# Fitting a minibinder to the helical face of a MerR regulator

The surface this binder covers is largely helical, a stretch of leucines and isoleucines bordered by charged and polar side chains. It belongs to a bacterial MerR family transcriptional regulator, and the 76-residue minibinder meets it mainly with its third and fourth helices.

Target sequence: MEENMLIGEVCRQAGCTPRTVRHYETEKIIVPIIVTQSGRKLYSKDSVLIILTVRLLKRLGYSLKDIRKIINLTKSRDTKHRRLTKRIRKMLSESLSSIDSELELLTGSRHKIADLLVKTEKCQSCSAADCKECCELKGLRTLGLLGG

Starting binder: SDFDDIDWDNLSAEELERRVDRLSKEEFRELFRAALKSGKLSPEQLQVFLEHMLKNFSPPEIAGFAIMILYQIHNN

All structures and outcomes here are computed rather than measured, with each swap's effect inferred from how a structure prediction model rates the interface. Each variant is built on the best design so far, called the template.

## The two contact helices

The first variant combines Tyr71Leu and Ile73Trp in helix 4. Tyr71 lies against the target's His81, Leu84 and Ile88 and hydrogen-bonds to Thr85, while Ile73 meets target Leu49, Ile50 and Thr74. The modelled interface deteriorates sharply. The binder cannot be placed reliably, and either the lost tyrosine contacts or tryptophan's bulk could be responsible.

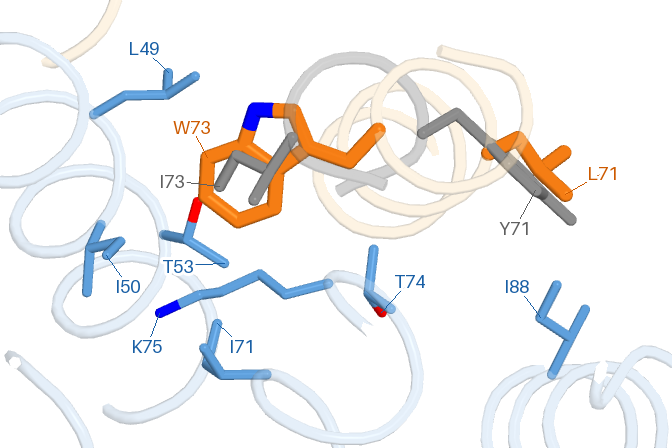
Tyr71Leu and Ile73Trp near target Leu49, Ile50, Thr74 and Ile88, with old side chains gray, new ones orange and target residues blue. Each close-up shows one of several predicted models, with close polar atoms joined by dashes; the text follows the consensus of the predictions, so the two can differ.

In helix 3, Pro43Tyr replaces a proline that touches target Arg12 and Gln13. This swap is expected to reduce affinity. The binding position becomes uncertain, perhaps because a large ring fits poorly at this polar edge.

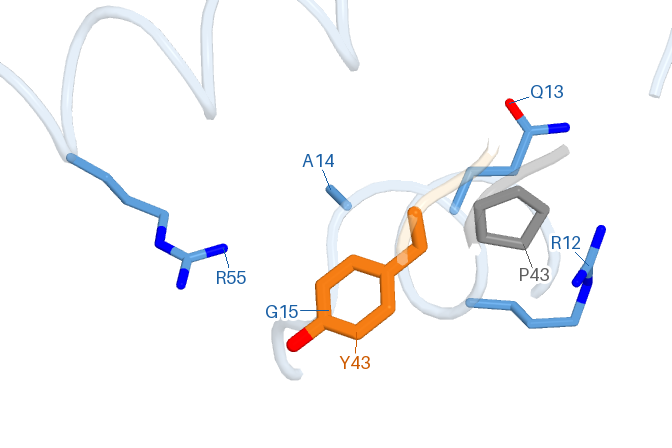
Pro43Tyr beside target Arg12, Gln13 and Arg55.

Ala63Leu enlarges a helix 4 residue that only grazes target Leu60. The modelled interface improves, and this variant becomes the template. Leucine reaches the target's Tyr62 and Leu92, probably filling hydrophobic space that alanine leaves empty.

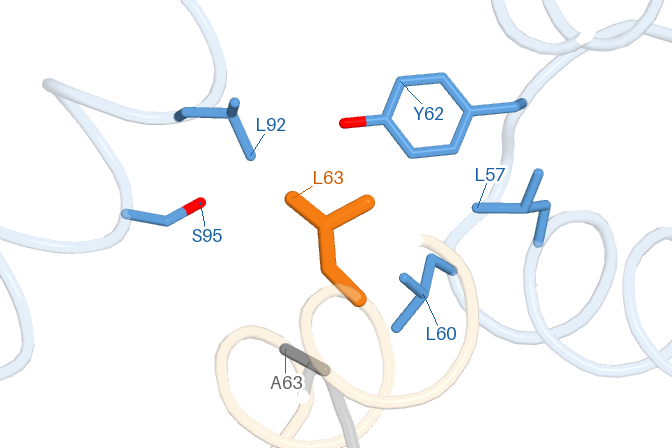
Ala63Leu among target Leu60, Tyr62 and Leu92.

Near the start of helix 4, Pro60Leu changes a residue resting on target Ser95 and Ile99. Affinity is expected to fall steeply. Leucine finds no lasting contact, which suggests that proline's compact, rigid ring suits this turn.

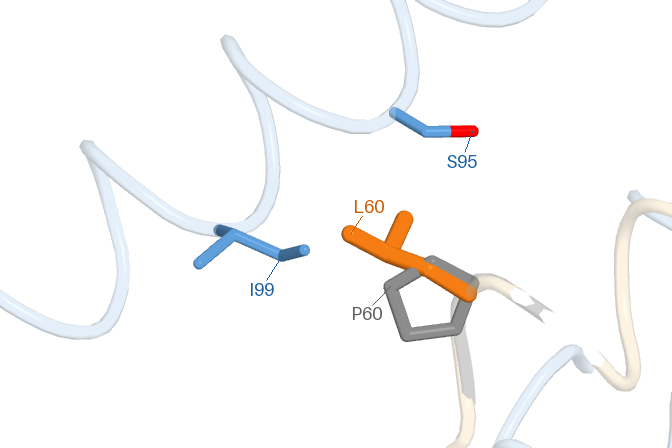
Pro60Leu with target Ser95 and Ile99.

Met53Arg puts a charge in helix 3, where methionine has no consistent contact with the target. The modelled interface deteriorates badly, and no dependable binding arrangement emerges. Contacts do not explain this, though the charge might disturb the binder's own packing.

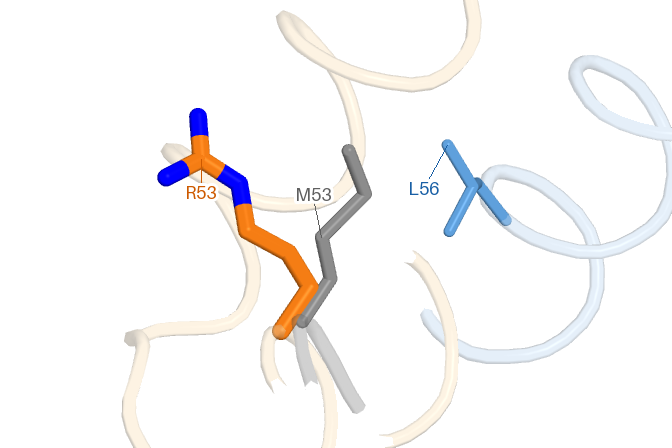
Met53Arg near target Leu56, with the variant laid onto the template's pose.

## Helix 4 and the rim

Ala66Ile and Leu70Phe come together in the middle of helix 4, where Ala66 touches target Leu57 and Leu70 meets target Thr53, Ile71 and Thr74. The pair is expected to reduce affinity. Ile66 adds the target's Leu56 and Leu60, and Phe70 trades target Ile71 for Ile70, Ile88 and Met91. However, the binder shifts, and its Ile73 and His74 lose contacts. The combined bulk may lever the helix out of place.

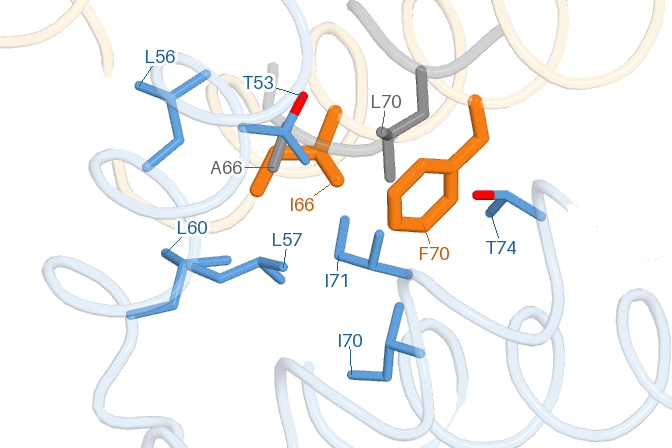
Ala66Ile and Leu70Phe against target Thr53, Leu56, Leu57 and Ile70.

Pro60Tyr puts an aromatic ring in place of the proline beside target Ser95 and Ile99. Here the modelled interface deteriorates. Tyrosine settles on target Leu92 instead, so, like leucine, it gives up contacts that seem to matter.

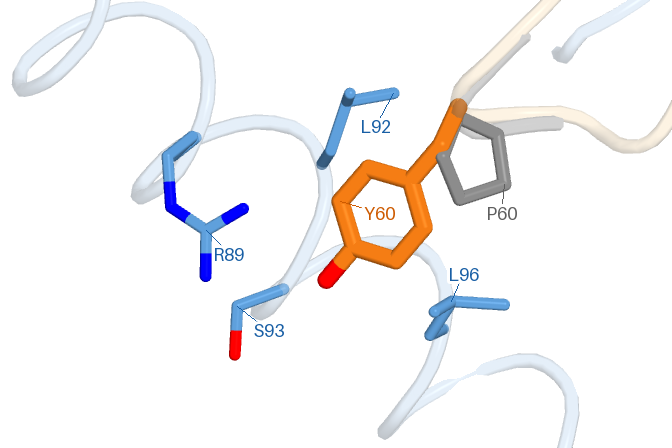
Pro60Tyr near target Leu92 and Leu96, with the old binder laid onto the new pose.

At the rim, Pro43Gln replaces a proline that now touches only Gln13 on the target. Expected affinity is about the same, and the template keeps proline. Glutamine preserves the contact, so this edge apparently accepts a flexible polar chain more readily than tyrosine.

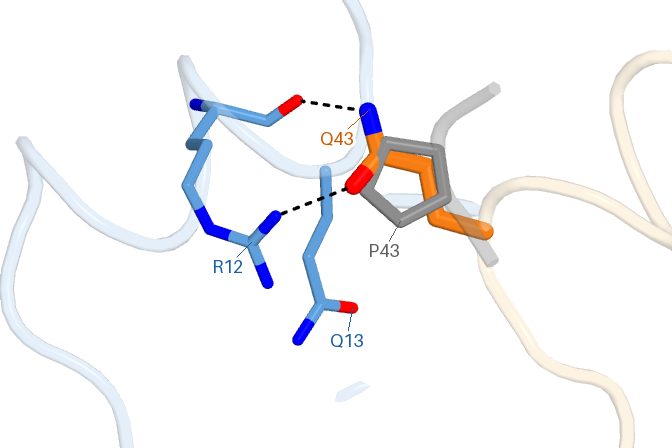
Pro43Gln beside target Arg12 and Gln13.

Ile73Pro alters the residue covering target Asp46, Leu49 and Ile50. A large loss of affinity is predicted, with no trustworthy placement of the binder. Proline lacks the backbone hydrogen that a helix needs this far along, so it probably distorts helix 4 as well as removing hydrophobic contact.

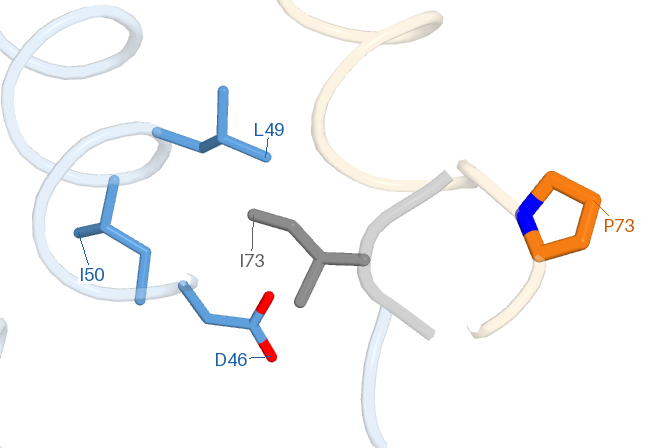
Ile73Pro near target Asp46, Leu49 and Ile50, with the variant laid onto the template's pose.

The next variant pairs Pro43Lys, beside target Gln13, with Pro59Phe, where proline just brushes target Leu60. The modelled interface deteriorates severely, leaving the binder's position unresolved. Lysine may be repelled by the target's nearby Arg12, or phenylalanine may upset the start of helix 4, but the effects cannot be separated.

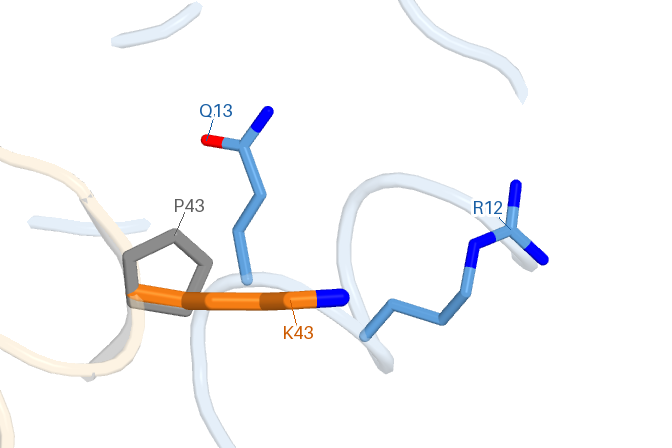
Pro43Lys near target Arg12 and Gln13, with the variant laid onto the template's pose.

## The hydrophobic centre

Ala66Met lengthens the small side chain facing target Leu57. The modelled interface holds steady, and the swap is not kept. Methionine also reaches target Thr53 and Leu56, while binder Leu54 loses target Arg59. Flexibility probably lets the longer chain fit without a net benefit.

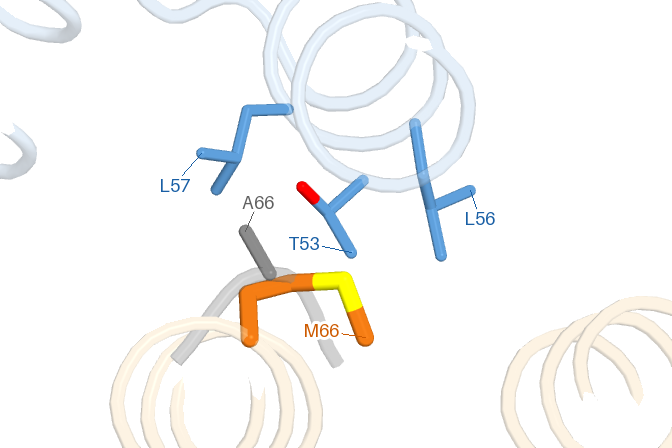
Ala66Met against target Thr53, Leu56 and Leu57.

Ala66Tyr presents a ring to the same target residue, Leu57. It is expected to reduce affinity greatly. No convincing complex forms in the model, suggesting that a space able to take methionine cannot hold a broad, rigid side chain.

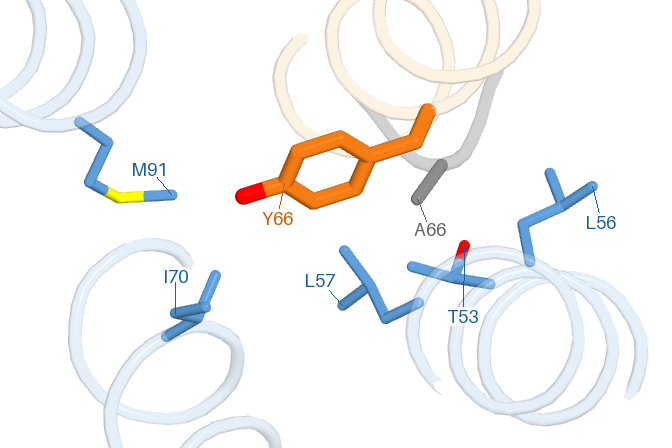
Ala66Tyr among target Thr53, Leu57, Ile70 and Met91.

Ile69Val trims a residue in only light contact with target Thr53. Predicted affinity hardly moves, so isoleucine stays. Valine makes the same glancing contact, and the extra carbon seems to contribute little.

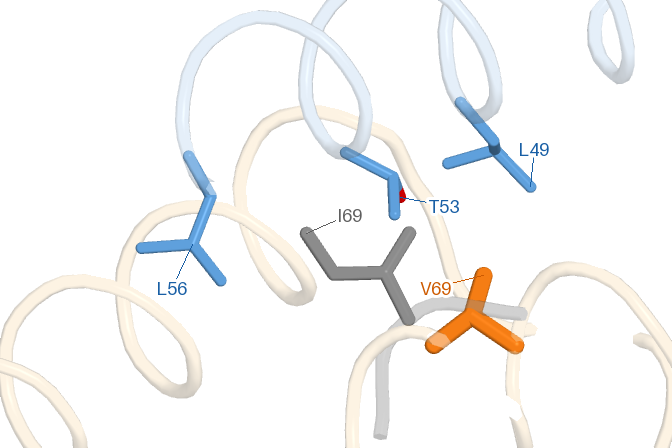
Ile69Val near target Leu49, Thr53 and Leu56.

## Around the target's Thr74

His74Asn changes a binder residue that lies against target Thr74 and Lys75, hydrogen-bonding to both backbones and to the threonine side chain. The modelled interface is essentially unchanged, and histidine is retained. Asparagine keeps the bonds to Thr74 and still touches Lys75, which may be all this position requires.

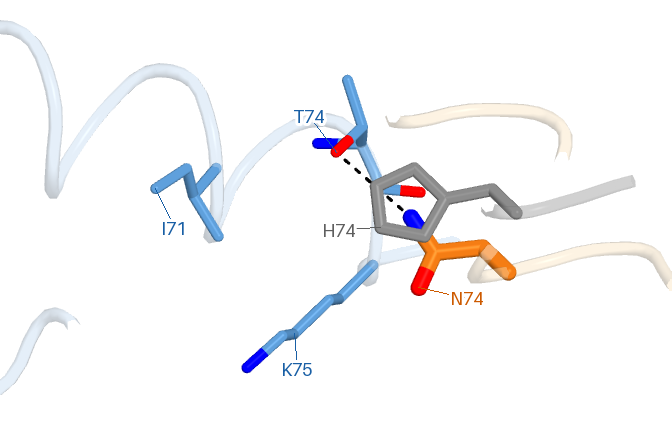
His74Asn with target Ile71, Thr74 and Lys75.

Leu70Ser puts a small polar group where leucine contacts target Thr53, Ile71 and Thr74. Expected affinity drops heavily. The binder has no well-defined position, plausibly because serine leaves a gap in the middle of the hydrophobic face.

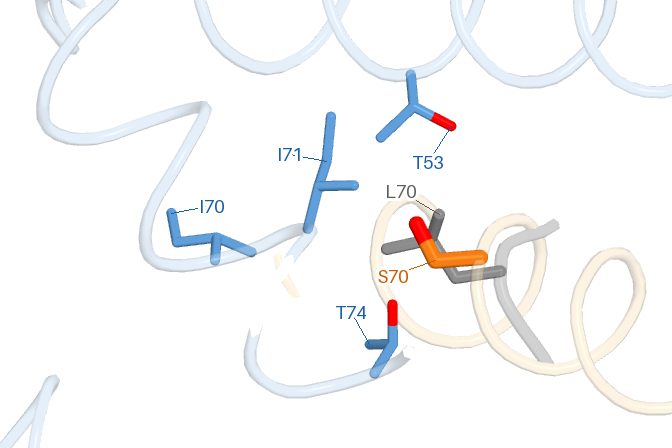
Leu70Ser near target Thr53, Ile71 and Thr74.

Asn75His sits near the binder's C terminus, where asparagine makes no persistent target contact. The swap is expected to enhance affinity and joins the template. Histidine hydrogen-bonds to the backbone of target Thr74, which may secure the end of the helix. Elsewhere, binder Pro43, Gln47 and Ile67 pick up target Lys45, Leu52 and Ile88, respectively.

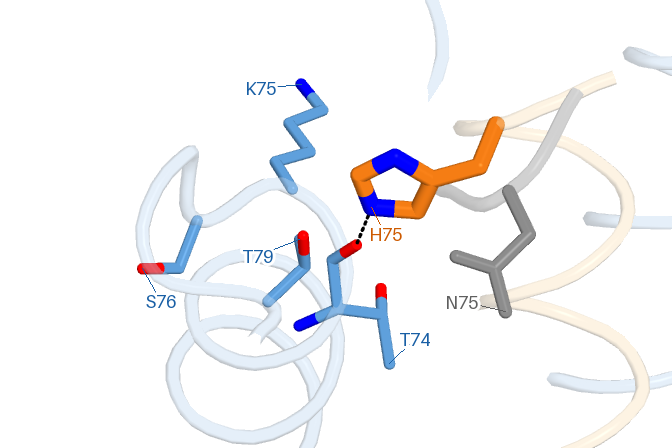
Asn75His near target Thr74, Lys75 and Ser76, with the old binder laid onto the new pose.

## The loop before helix 3 and the early turns of helix 4

Leu41Val changes a loop residue whose backbone hydrogen-bonds to target Lys45. No real change in affinity is expected, and the template stands. Valine keeps the bond, as one might anticipate for a contact made through the main chain.

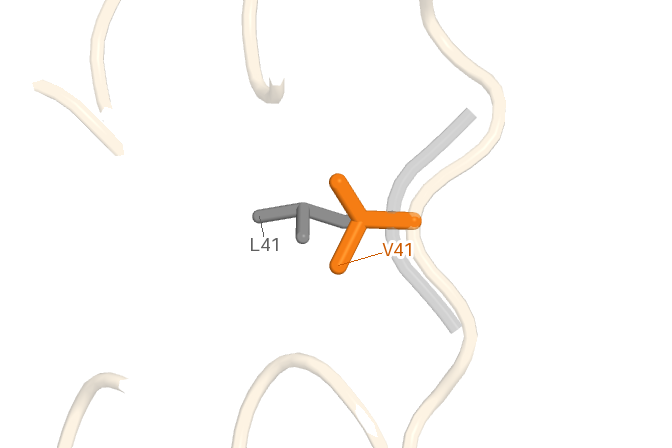
Leu41Val, with no target residue close enough to be drawn.

Another variant combines Leu41Val, at that same Lys45 contact, with Ile62Ala, which shortens a side chain touching target Leu56 and Leu60. The modelled interface improves, and both swaps are carried forward. Val41 keeps its backbone bond, Ala62 touches only Leu60, and binder His75 gains target Arg77. Since Leu41Val alone is neutral, Ile62Ala is the likely cause, at least alongside valine. Its own contacts do not explain the gain, but a smaller residue may let the helix settle more comfortably.

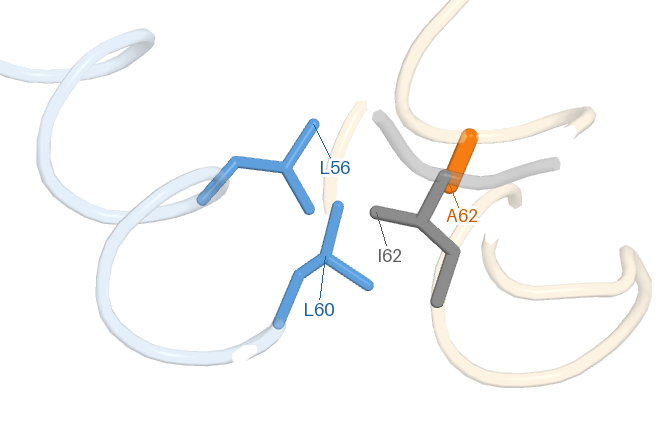
Ile62Ala beside target Leu56 and Leu60.

## The whole interface

The best design carries Leu41Val, Ile62Ala, Ala63Leu and Asn75His. Its interface is predicted with confidence, and its expected affinity is far higher than that of the starting binder.

Final binder: SDFDDIDWDNLSAEELERRVDRLSKEEFRELFRAALKSGKVSPEQLQVFLEHMLKNFSPPEALGFAIMILYQIHHN

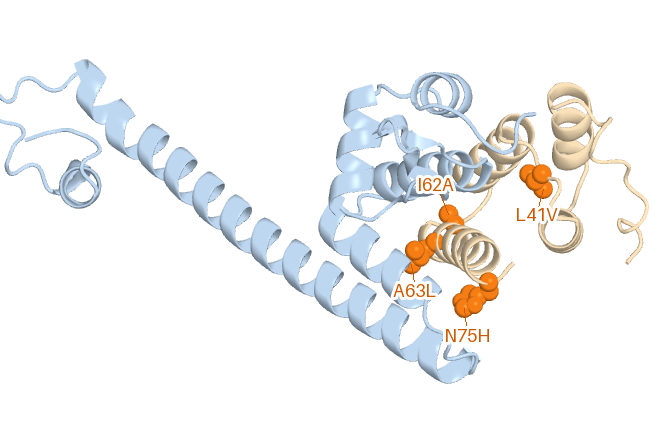
The final complex, with the target pale blue, the binder pale orange and side chains that differ from the start as orange spheres.

The predictions favor a helix 4 that lays medium-sized aliphatic side chains along the target: Leu63 against target Tyr62 and Leu92, Leu70 against target Thr53 and Ile71, and Ile73 against target Leu49 and Ile50. Between them, alanine serves well at binder positions 62 and 66. At the helix end, positions 74 and 75 suit hydrogen-bonding side chains that reach target Thr74, with histidine or asparagine at the first and histidine at the second. Helix 3 contributes leucines over target Leu52 and Leu56 and a salt bridge from Glu51 to target Arg59, although no variant tests these.

The predictions also favor keeping Pro60, and avoiding tyrosine at binder positions 43 and 66, arginine at 53, serine at 70 and proline at 73. Extra bulk appears useful where it reaches unoccupied hydrophobic surface, as at position 63, but brings no predicted gain in the centre, where the helix already sits close to the target.